Design review of a minibinder against a RelE/ParE family toxin

The starting design was an 87-residue minibinder modelled against a RelE/ParE family toxin from a type II toxin-antitoxin system. Its second helix made most of the interface, lying against a largely helical face of the target, with further contacts from its first helix, its first strand and the adjoining loop.

Target sequence: MIVGFRDDWLRTFFVDDVRSRNIPYDLEARLFRKLQMIDDAATDQDLRVPPSNHFEKLRGNLAGLHSIRVNQQWRLIFRWDGTRGEADGIYLDDHSYR

Starting binder sequence: DLEEFEVPIMRFGRLYKAKYKDGILYVEDEKGNIYSAPMSDKDKKKMINLIKELIKVLKNIKSEEDKIEAIDLYYALGGHAFKVLSQ

At one end of the site, binder E53, E69 and D72 met a basic patch formed by target R30, R33 and K34. At the other, binder R11, H80 and K83 met the acidic target residues D40 and D46. Between them, binder L73, Y75 and A76 supplied packing. All structures and binding effects described here were computed, and would need experiments to confirm them. Every mutation was in the binder, and each design was built on and compared with the best design so far.

The first design, R11Y, replaced a strand arginine that formed a salt bridge with target D46. Owing to this mutation, the modelled complex weakened. The tyrosine only grazed D46, which suggested that a neutral ring did not make up for the lost charge pair in this setting. The mutation was dropped.

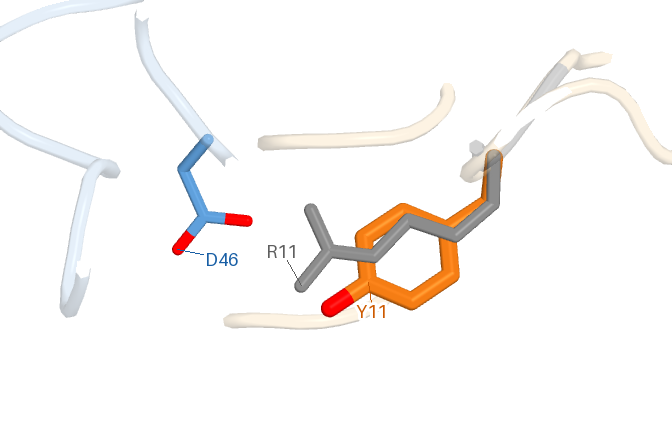
R11Y beside target D46, with the old side chain in gray, the new one in orange and the target in blue. Only one of the repeated predictions is pictured each time, with dashes for its possible hydrogen bonds; the text counts only contacts that most of the models share.

Next came I68D, at a second-helix isoleucine that lightly brushed target S52. The predicted call was reduced binding. The aspartate found no steady partner, although salt bridges appeared from binder D72 to target R30 and from binder K83 to target D39. The contacts did not explain the decline; aspartate's poor fit to helices may have contributed. I68 stayed.

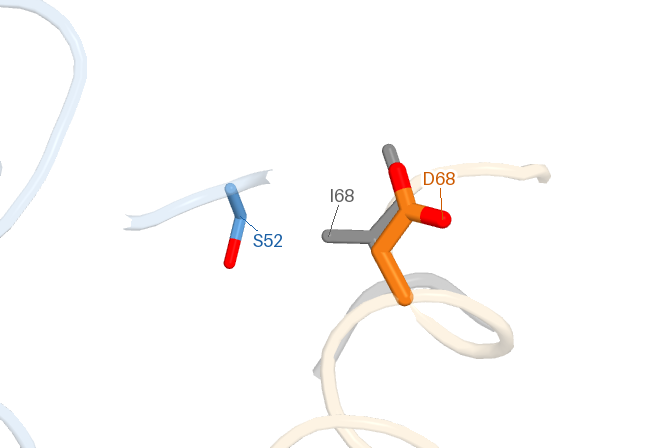
I68D with target S52.

E69N/K83E changed both ends of the second helix, where E69 paired with target R30 and R33, and K83 with target D40. Relative to the starting design, it was predicted to bind far worse. The binder could no longer be placed reliably. An acid facing D40 plausibly caused repulsion while the other end lost a charge attraction, but the effects could not be separated. Neither mutation was kept.

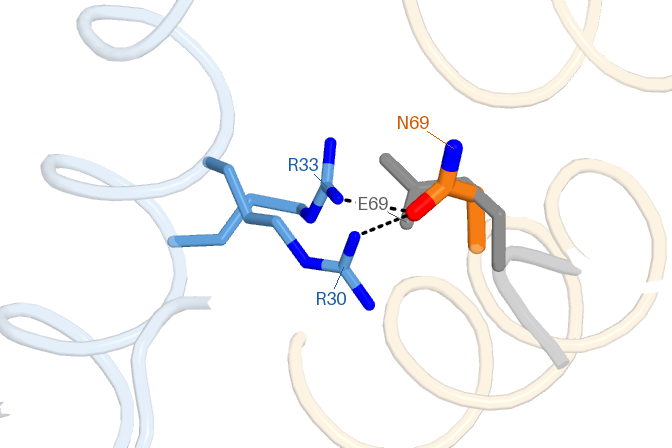
E69N with target R30 and R33.

In E53Y/H80N, the first-helix glutamate had formed a salt bridge with target R33, and the second-helix histidine had rested against target D40 and hydrogen-bonded to it. With these mutations, predicted binding fell sharply. No dependable arrangement of the complex emerged, so either the bulky tyrosine or the shorter asparagine could have been responsible. Both were discarded.

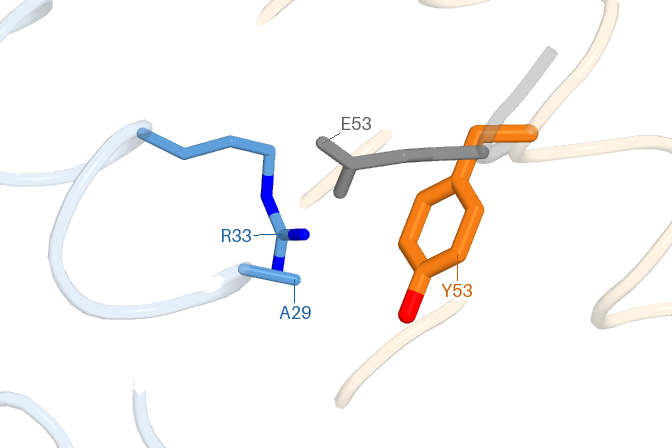
E53Y with target A29 and R33.

E53Q exchanged that same glutamate, the partner of target R33, for a neutral amide of similar size. The prediction was essentially unchanged binding. The glutamine gave up the salt bridge and settled against target A29, suggesting that the charge here was dispensable or that the new packing offset its loss. The starting design remained the best so far.

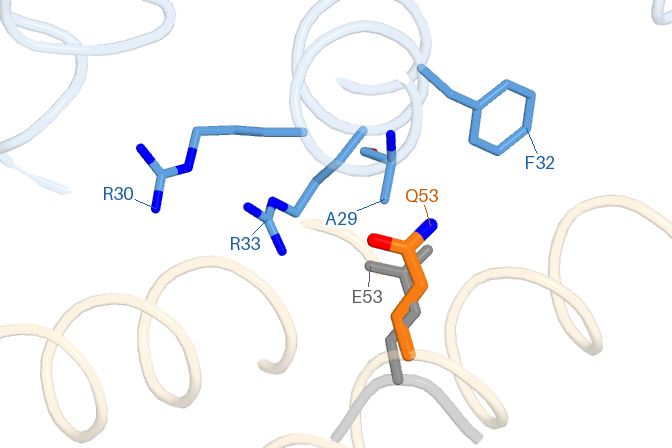
E53Q among target A29, R30, F32 and R33.

H80V put a small, branched hydrocarbon in place of the histidine that hydrogen-bonded to target D40. Against the starting design, it was expected to bind far worse, and its position on the target was uncertain. Valine cannot donate a side-chain hydrogen bond and is a modest helix former, so the histidine's reach and polarity together probably mattered. H80 was retained.

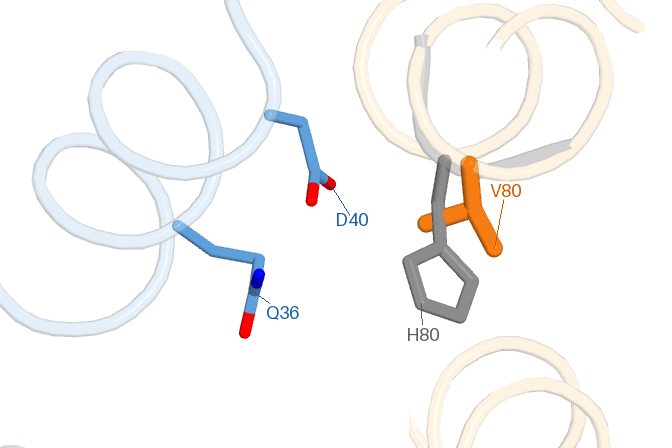
H80V with target Q36 and D40.

E53Q/D72E again removed the charge facing target R33 from position 53, and lengthened a second-helix aspartate that bridged to target R33 and K34, touched P50 and hydrogen-bonded to S52. Owing to the pair, the modelled complex strengthened. E72 kept those contacts and added packing against S52, while Q53 lay against target A29 and hydrogen-bonded to its backbone. Binder N49 gained packing with target F32, and binder E69 with R33, which binder A76 no longer touched. Since E53Q alone had been neutral, the longer acid probably drove the gain, perhaps by reaching its partners more comfortably. Both mutations were carried forward.

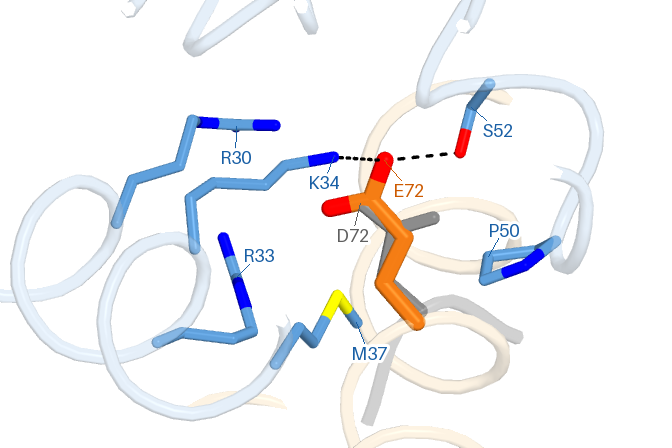
D72E among target R30, R33, K34, M37, P50 and S52.

F12H/E69D altered the loop phenylalanine lying against target Q45, D46 and V49, and shortened the acid paired with target R30 and R33. The predicted call was enhanced binding. H12 kept Q45, lost V49 and hydrogen-bonded to D46, while D69 preserved the glutamate's contacts. Binder E72 also gained packing with R33, and binder K83 a hydrogen bond to the backbone of target D39. A polar ring may have suited D46 better, though neither mutation was tested alone. This became the best design so far.

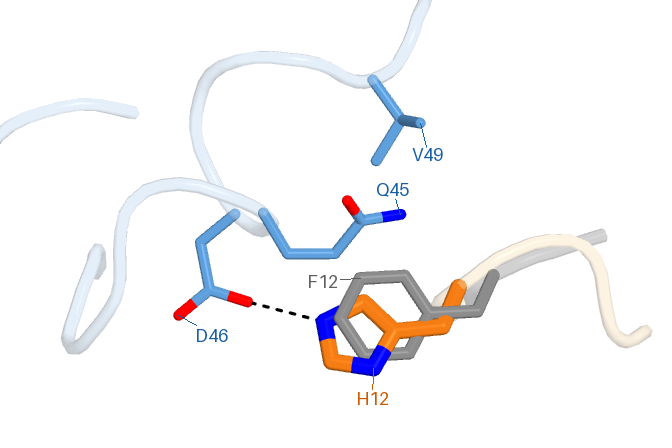
F12H with target Q45, D46 and V49.

K46S/D69W replaced a first-helix lysine resting on target Q36 and the aspartate paired with target R30 and R33. Relative to the best design so far, it was predicted to bind far worse. The serine scarcely reached target F32 and Q36, the tryptophan lay against the arginines without salt bridges, and binder K83 lost its backbone hydrogen bond. Bulk at the basic patch and thinner first-helix packing were both plausible causes. The pair was dropped.

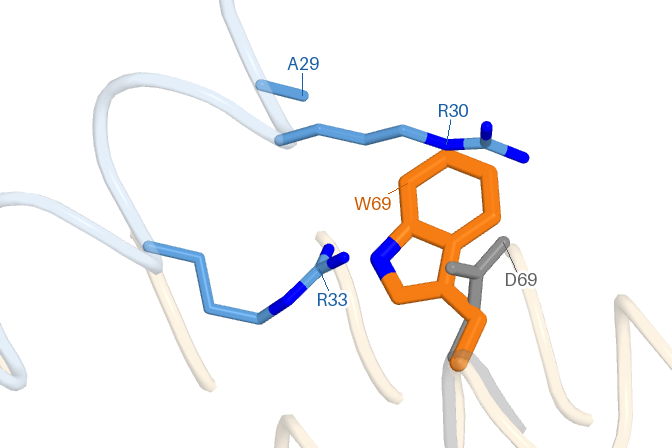
D69W with target A29, R30 and R33.

D69R reversed the charge of the aspartate facing target R30 and R33. Through this single mutation, the modelled complex weakened greatly, and no trustworthy placement was found. The likely reason was repulsion from a long, positive side chain set among the target's own arginines. D69 stayed.

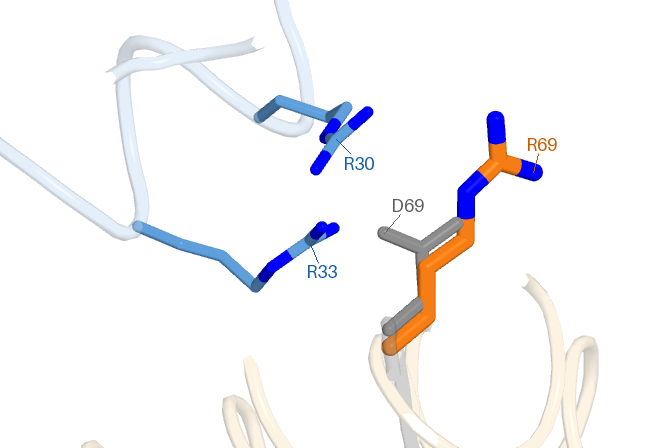
D69R with target R30 and R33.

N49F/E72Y put aromatic rings in place of the first-helix asparagine touching target F32 and the glutamate engaging target R33, K34, P50 and S52. The prediction was greatly reduced binding. The binder sat differently, with F49 against target D40 and D46 and Y72 against target P51. Losing the glutamate's polar network may have unseated it, although the phenylalanine could also have favored the shift. Neither was kept.

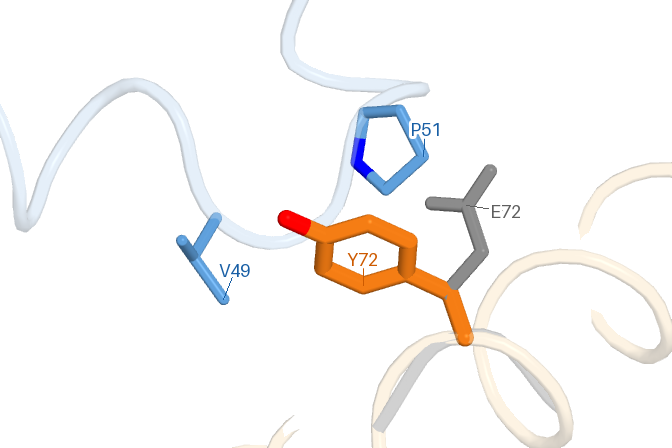
E72Y with target V49 and P51, the old binder laid onto the new pose.

R11Y/Q53E removed the arginine paired with target D46 and restored glutamate where Q53 had bonded to the backbone of target A29. Compared with the best design so far, it was expected to bind about equally. Both new residues only skimmed those partners, binder N49 and L50 lost contact with target F32, and L50 also left target R33. These losses did not explain the even result, especially as R11Y alone had hurt earlier. The pair was not adopted.

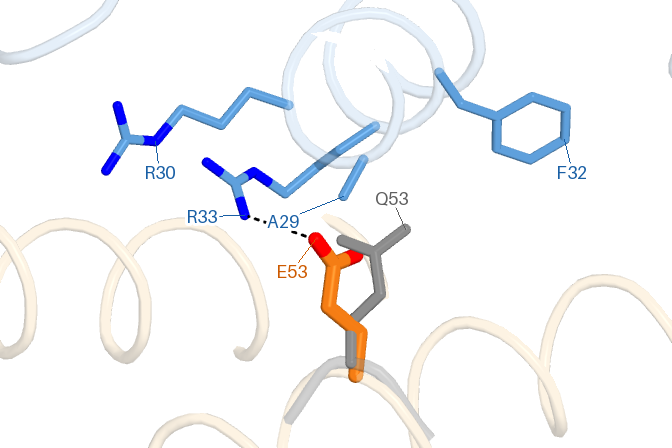
Q53E among target A29, R30, F32 and R33.

I71D placed an acid at a second-helix isoleucine that only grazed target P50. With this mutation, the modelled complex held about as before. The aspartate was just as marginal to P50, suggesting that this position lay too far toward the rim for its chemistry to matter much. I71 was left in place.

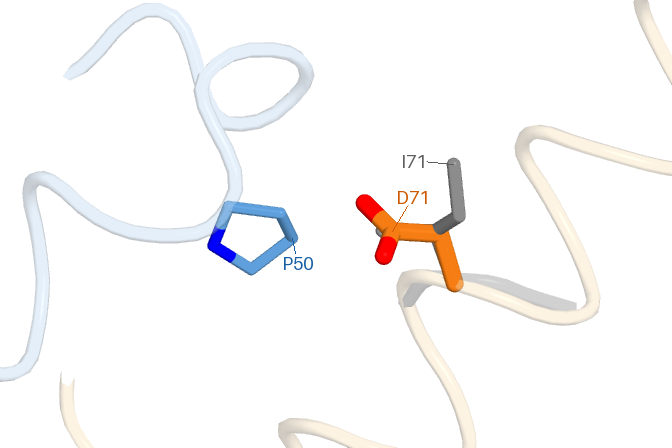
I71D with target P50.

K46V/G79D changed the lysine against target Q36 and a second-helix glycine in faint contact with target D40. The predicted call was no appreciable change in binding. Valine maintained the Q36 packing, and D79 only brushed target M37, D40 and D46. Binder Q53 lost its backbone hydrogen bond, and binder K83 its links to target D39. Those contacts were apparently expendable, and the new acid perhaps stayed too distant for strong repulsion. Neither mutation went forward.

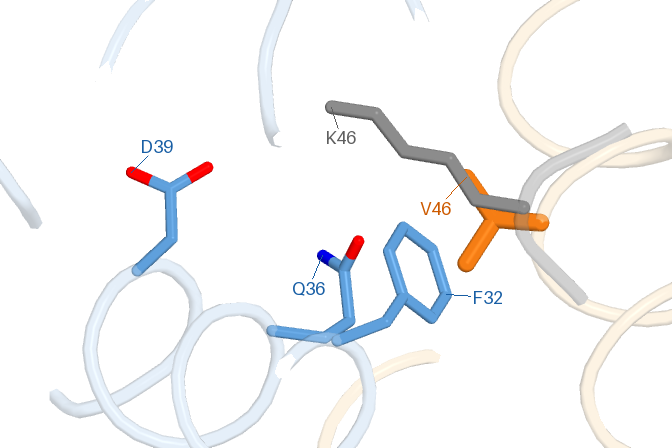
K46V with target F32, Q36 and D39.

L73D/G79R introduced charges at the second-helix leucine lying against target R33 and the glycine near target D40. Relative to the best design so far, it was predicted to bind far worse, with no reliable binding geometry. Although both charges looked complementary to the target, aspartate may have removed necessary hydrophobic packing, or arginine may have crowded the interface. Both were discarded.

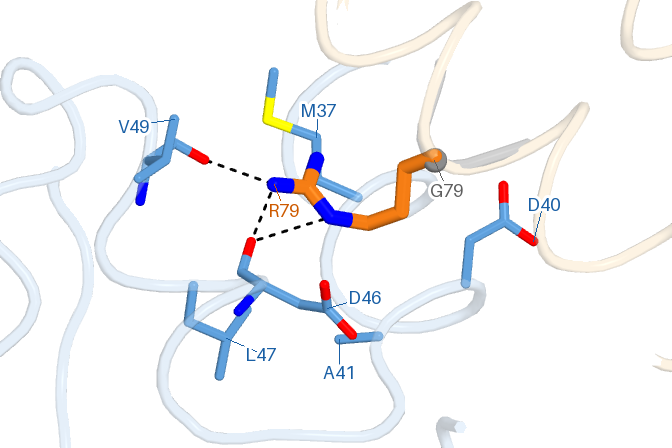
G79R among target M37, D40, A41, D46, L47 and V49.

N49K lengthened the first-helix residue touching target F32 and gave it a positive charge. Owing to this mutation, the modelled complex strengthened. The lysine still lay against F32 and now formed a salt bridge with D17 in a target loop, although binder K83 lost its links to target D39. Lysine probably suited the spot because its hydrocarbon stem could cover the ring while its tip reached the acid. This became the best design so far.

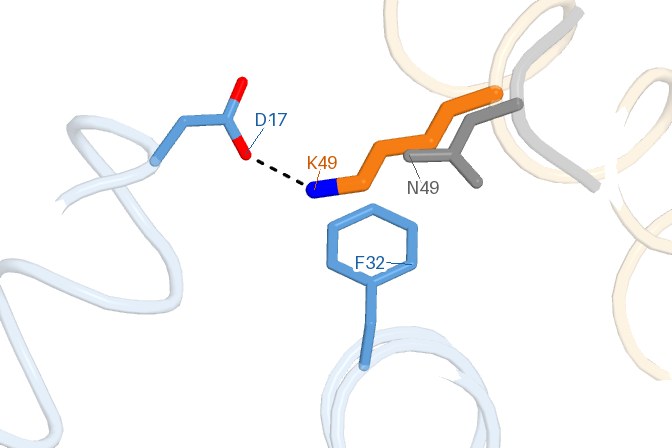
N49K with target D17 and F32.

H12Y/D69K enlarged the loop histidine contacting target Q45 and D46, and reversed the charge facing target R30 and R33. The prediction was reduced binding. Y12 reproduced the histidine's contacts, whereas K69 kept only packing with R33. Binder E65 and E72 picked up salt bridges to R30, binder Q53 hydrogen-bonded to R33, and E72 lost its packing there. Given D69R, the lysine was the likelier cause, though it was not isolated. The pair was dropped.

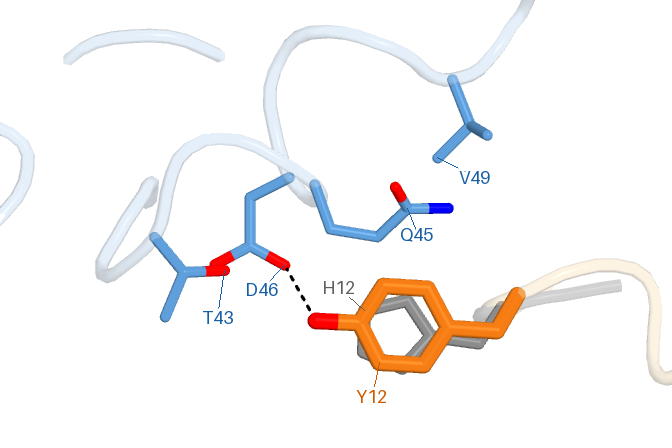
H12Y with target T43, Q45, D46 and V49.

L50M substituted a more flexible hydrophobic residue for the first-helix leucine against target F32 and R33. Against the best design so far, it was expected to bind about the same. Methionine kept F32 and traded R33 for target Q36, while binder K46 lost its Q36 packing and binder Q53 its backbone hydrogen bond. The packing seemed merely redistributed, and L50 stayed.

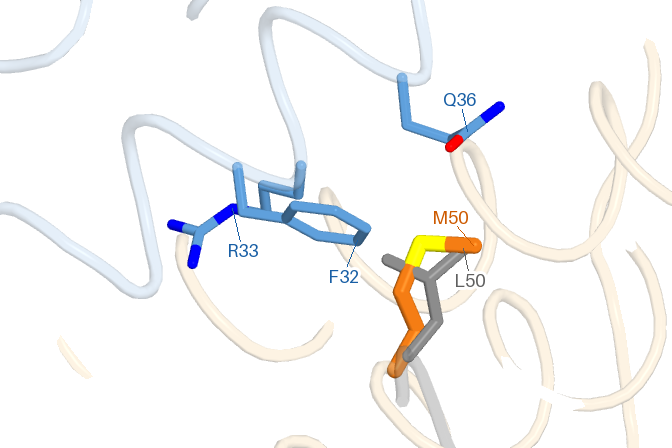
L50M with target F32, R33 and Q36.

D69Q neutralized the aspartate paired with target R30 and R33. The predicted call was little change in binding. Glutamine rested against R30 and hydrogen-bonded to R33. Binder E65 and E72 again bridged to R30 and binder Q53 bonded to R33, while E72 lost its R33 packing. Neighboring acids apparently could cover for a neutral, polar residue here. The mutation was not adopted.

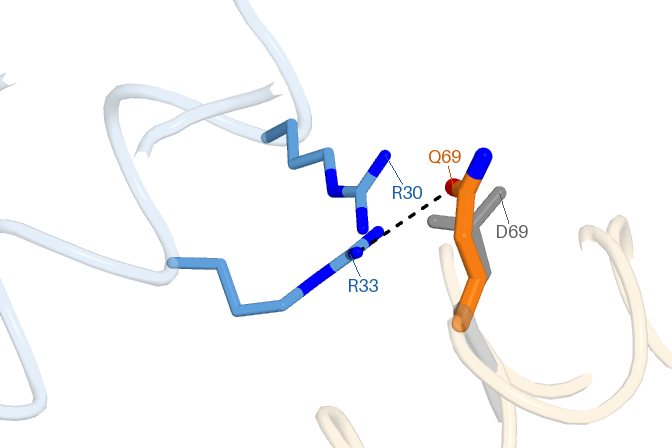
D69Q with target R30 and R33.

The best design overall was the one completed by N49K. It carried F12H/N49K/E53Q/E69D/D72E, had a confidently modelled interface and was predicted to bind far better than the start.

Final binder sequence: DLEEFEVPIMRHGRLYKAKYKDGILYVEDEKGNIYSAPMSDKDKKKMIKLIKQLIKVLKNIKSEEDKIDAIELYYALGGHAFKVLSQ

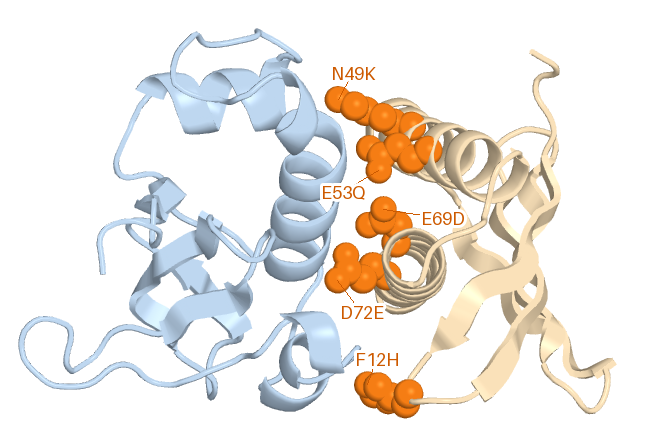
The whole final complex, with the target in pale blue, the binder in pale orange and the side chains that differ from the start as orange spheres.

The predictions favored a binder whose second helix matched the charges at each end of the site. At the target's basic patch, they favored glutamate at binder position 72, reaching target R33, K34 and S52, supported by an acid or glutamine at binder position 69. At the acidic end, they favored histidine at binder position 80 against target D40, with K83 alongside. Binder L73, Y75 and A76 supplied the packing between, though none was tested alone. On the first helix, lysine at position 49 was favored for spanning target F32 and D17, while position 50 accepted leucine or methionine and position 53 glutamate or glutamine. Binder R11 and a hydrogen-bonding ring at position 12 suited target D46, on less clear evidence.

The predictions disfavored a positive charge at binder position 69, valine at 80 and aspartate at 68. On the weaker evidence of paired mutations, they also argued against aromatic residues at 53, 69 or 72, acids at 73 or 83, and arginine at 79.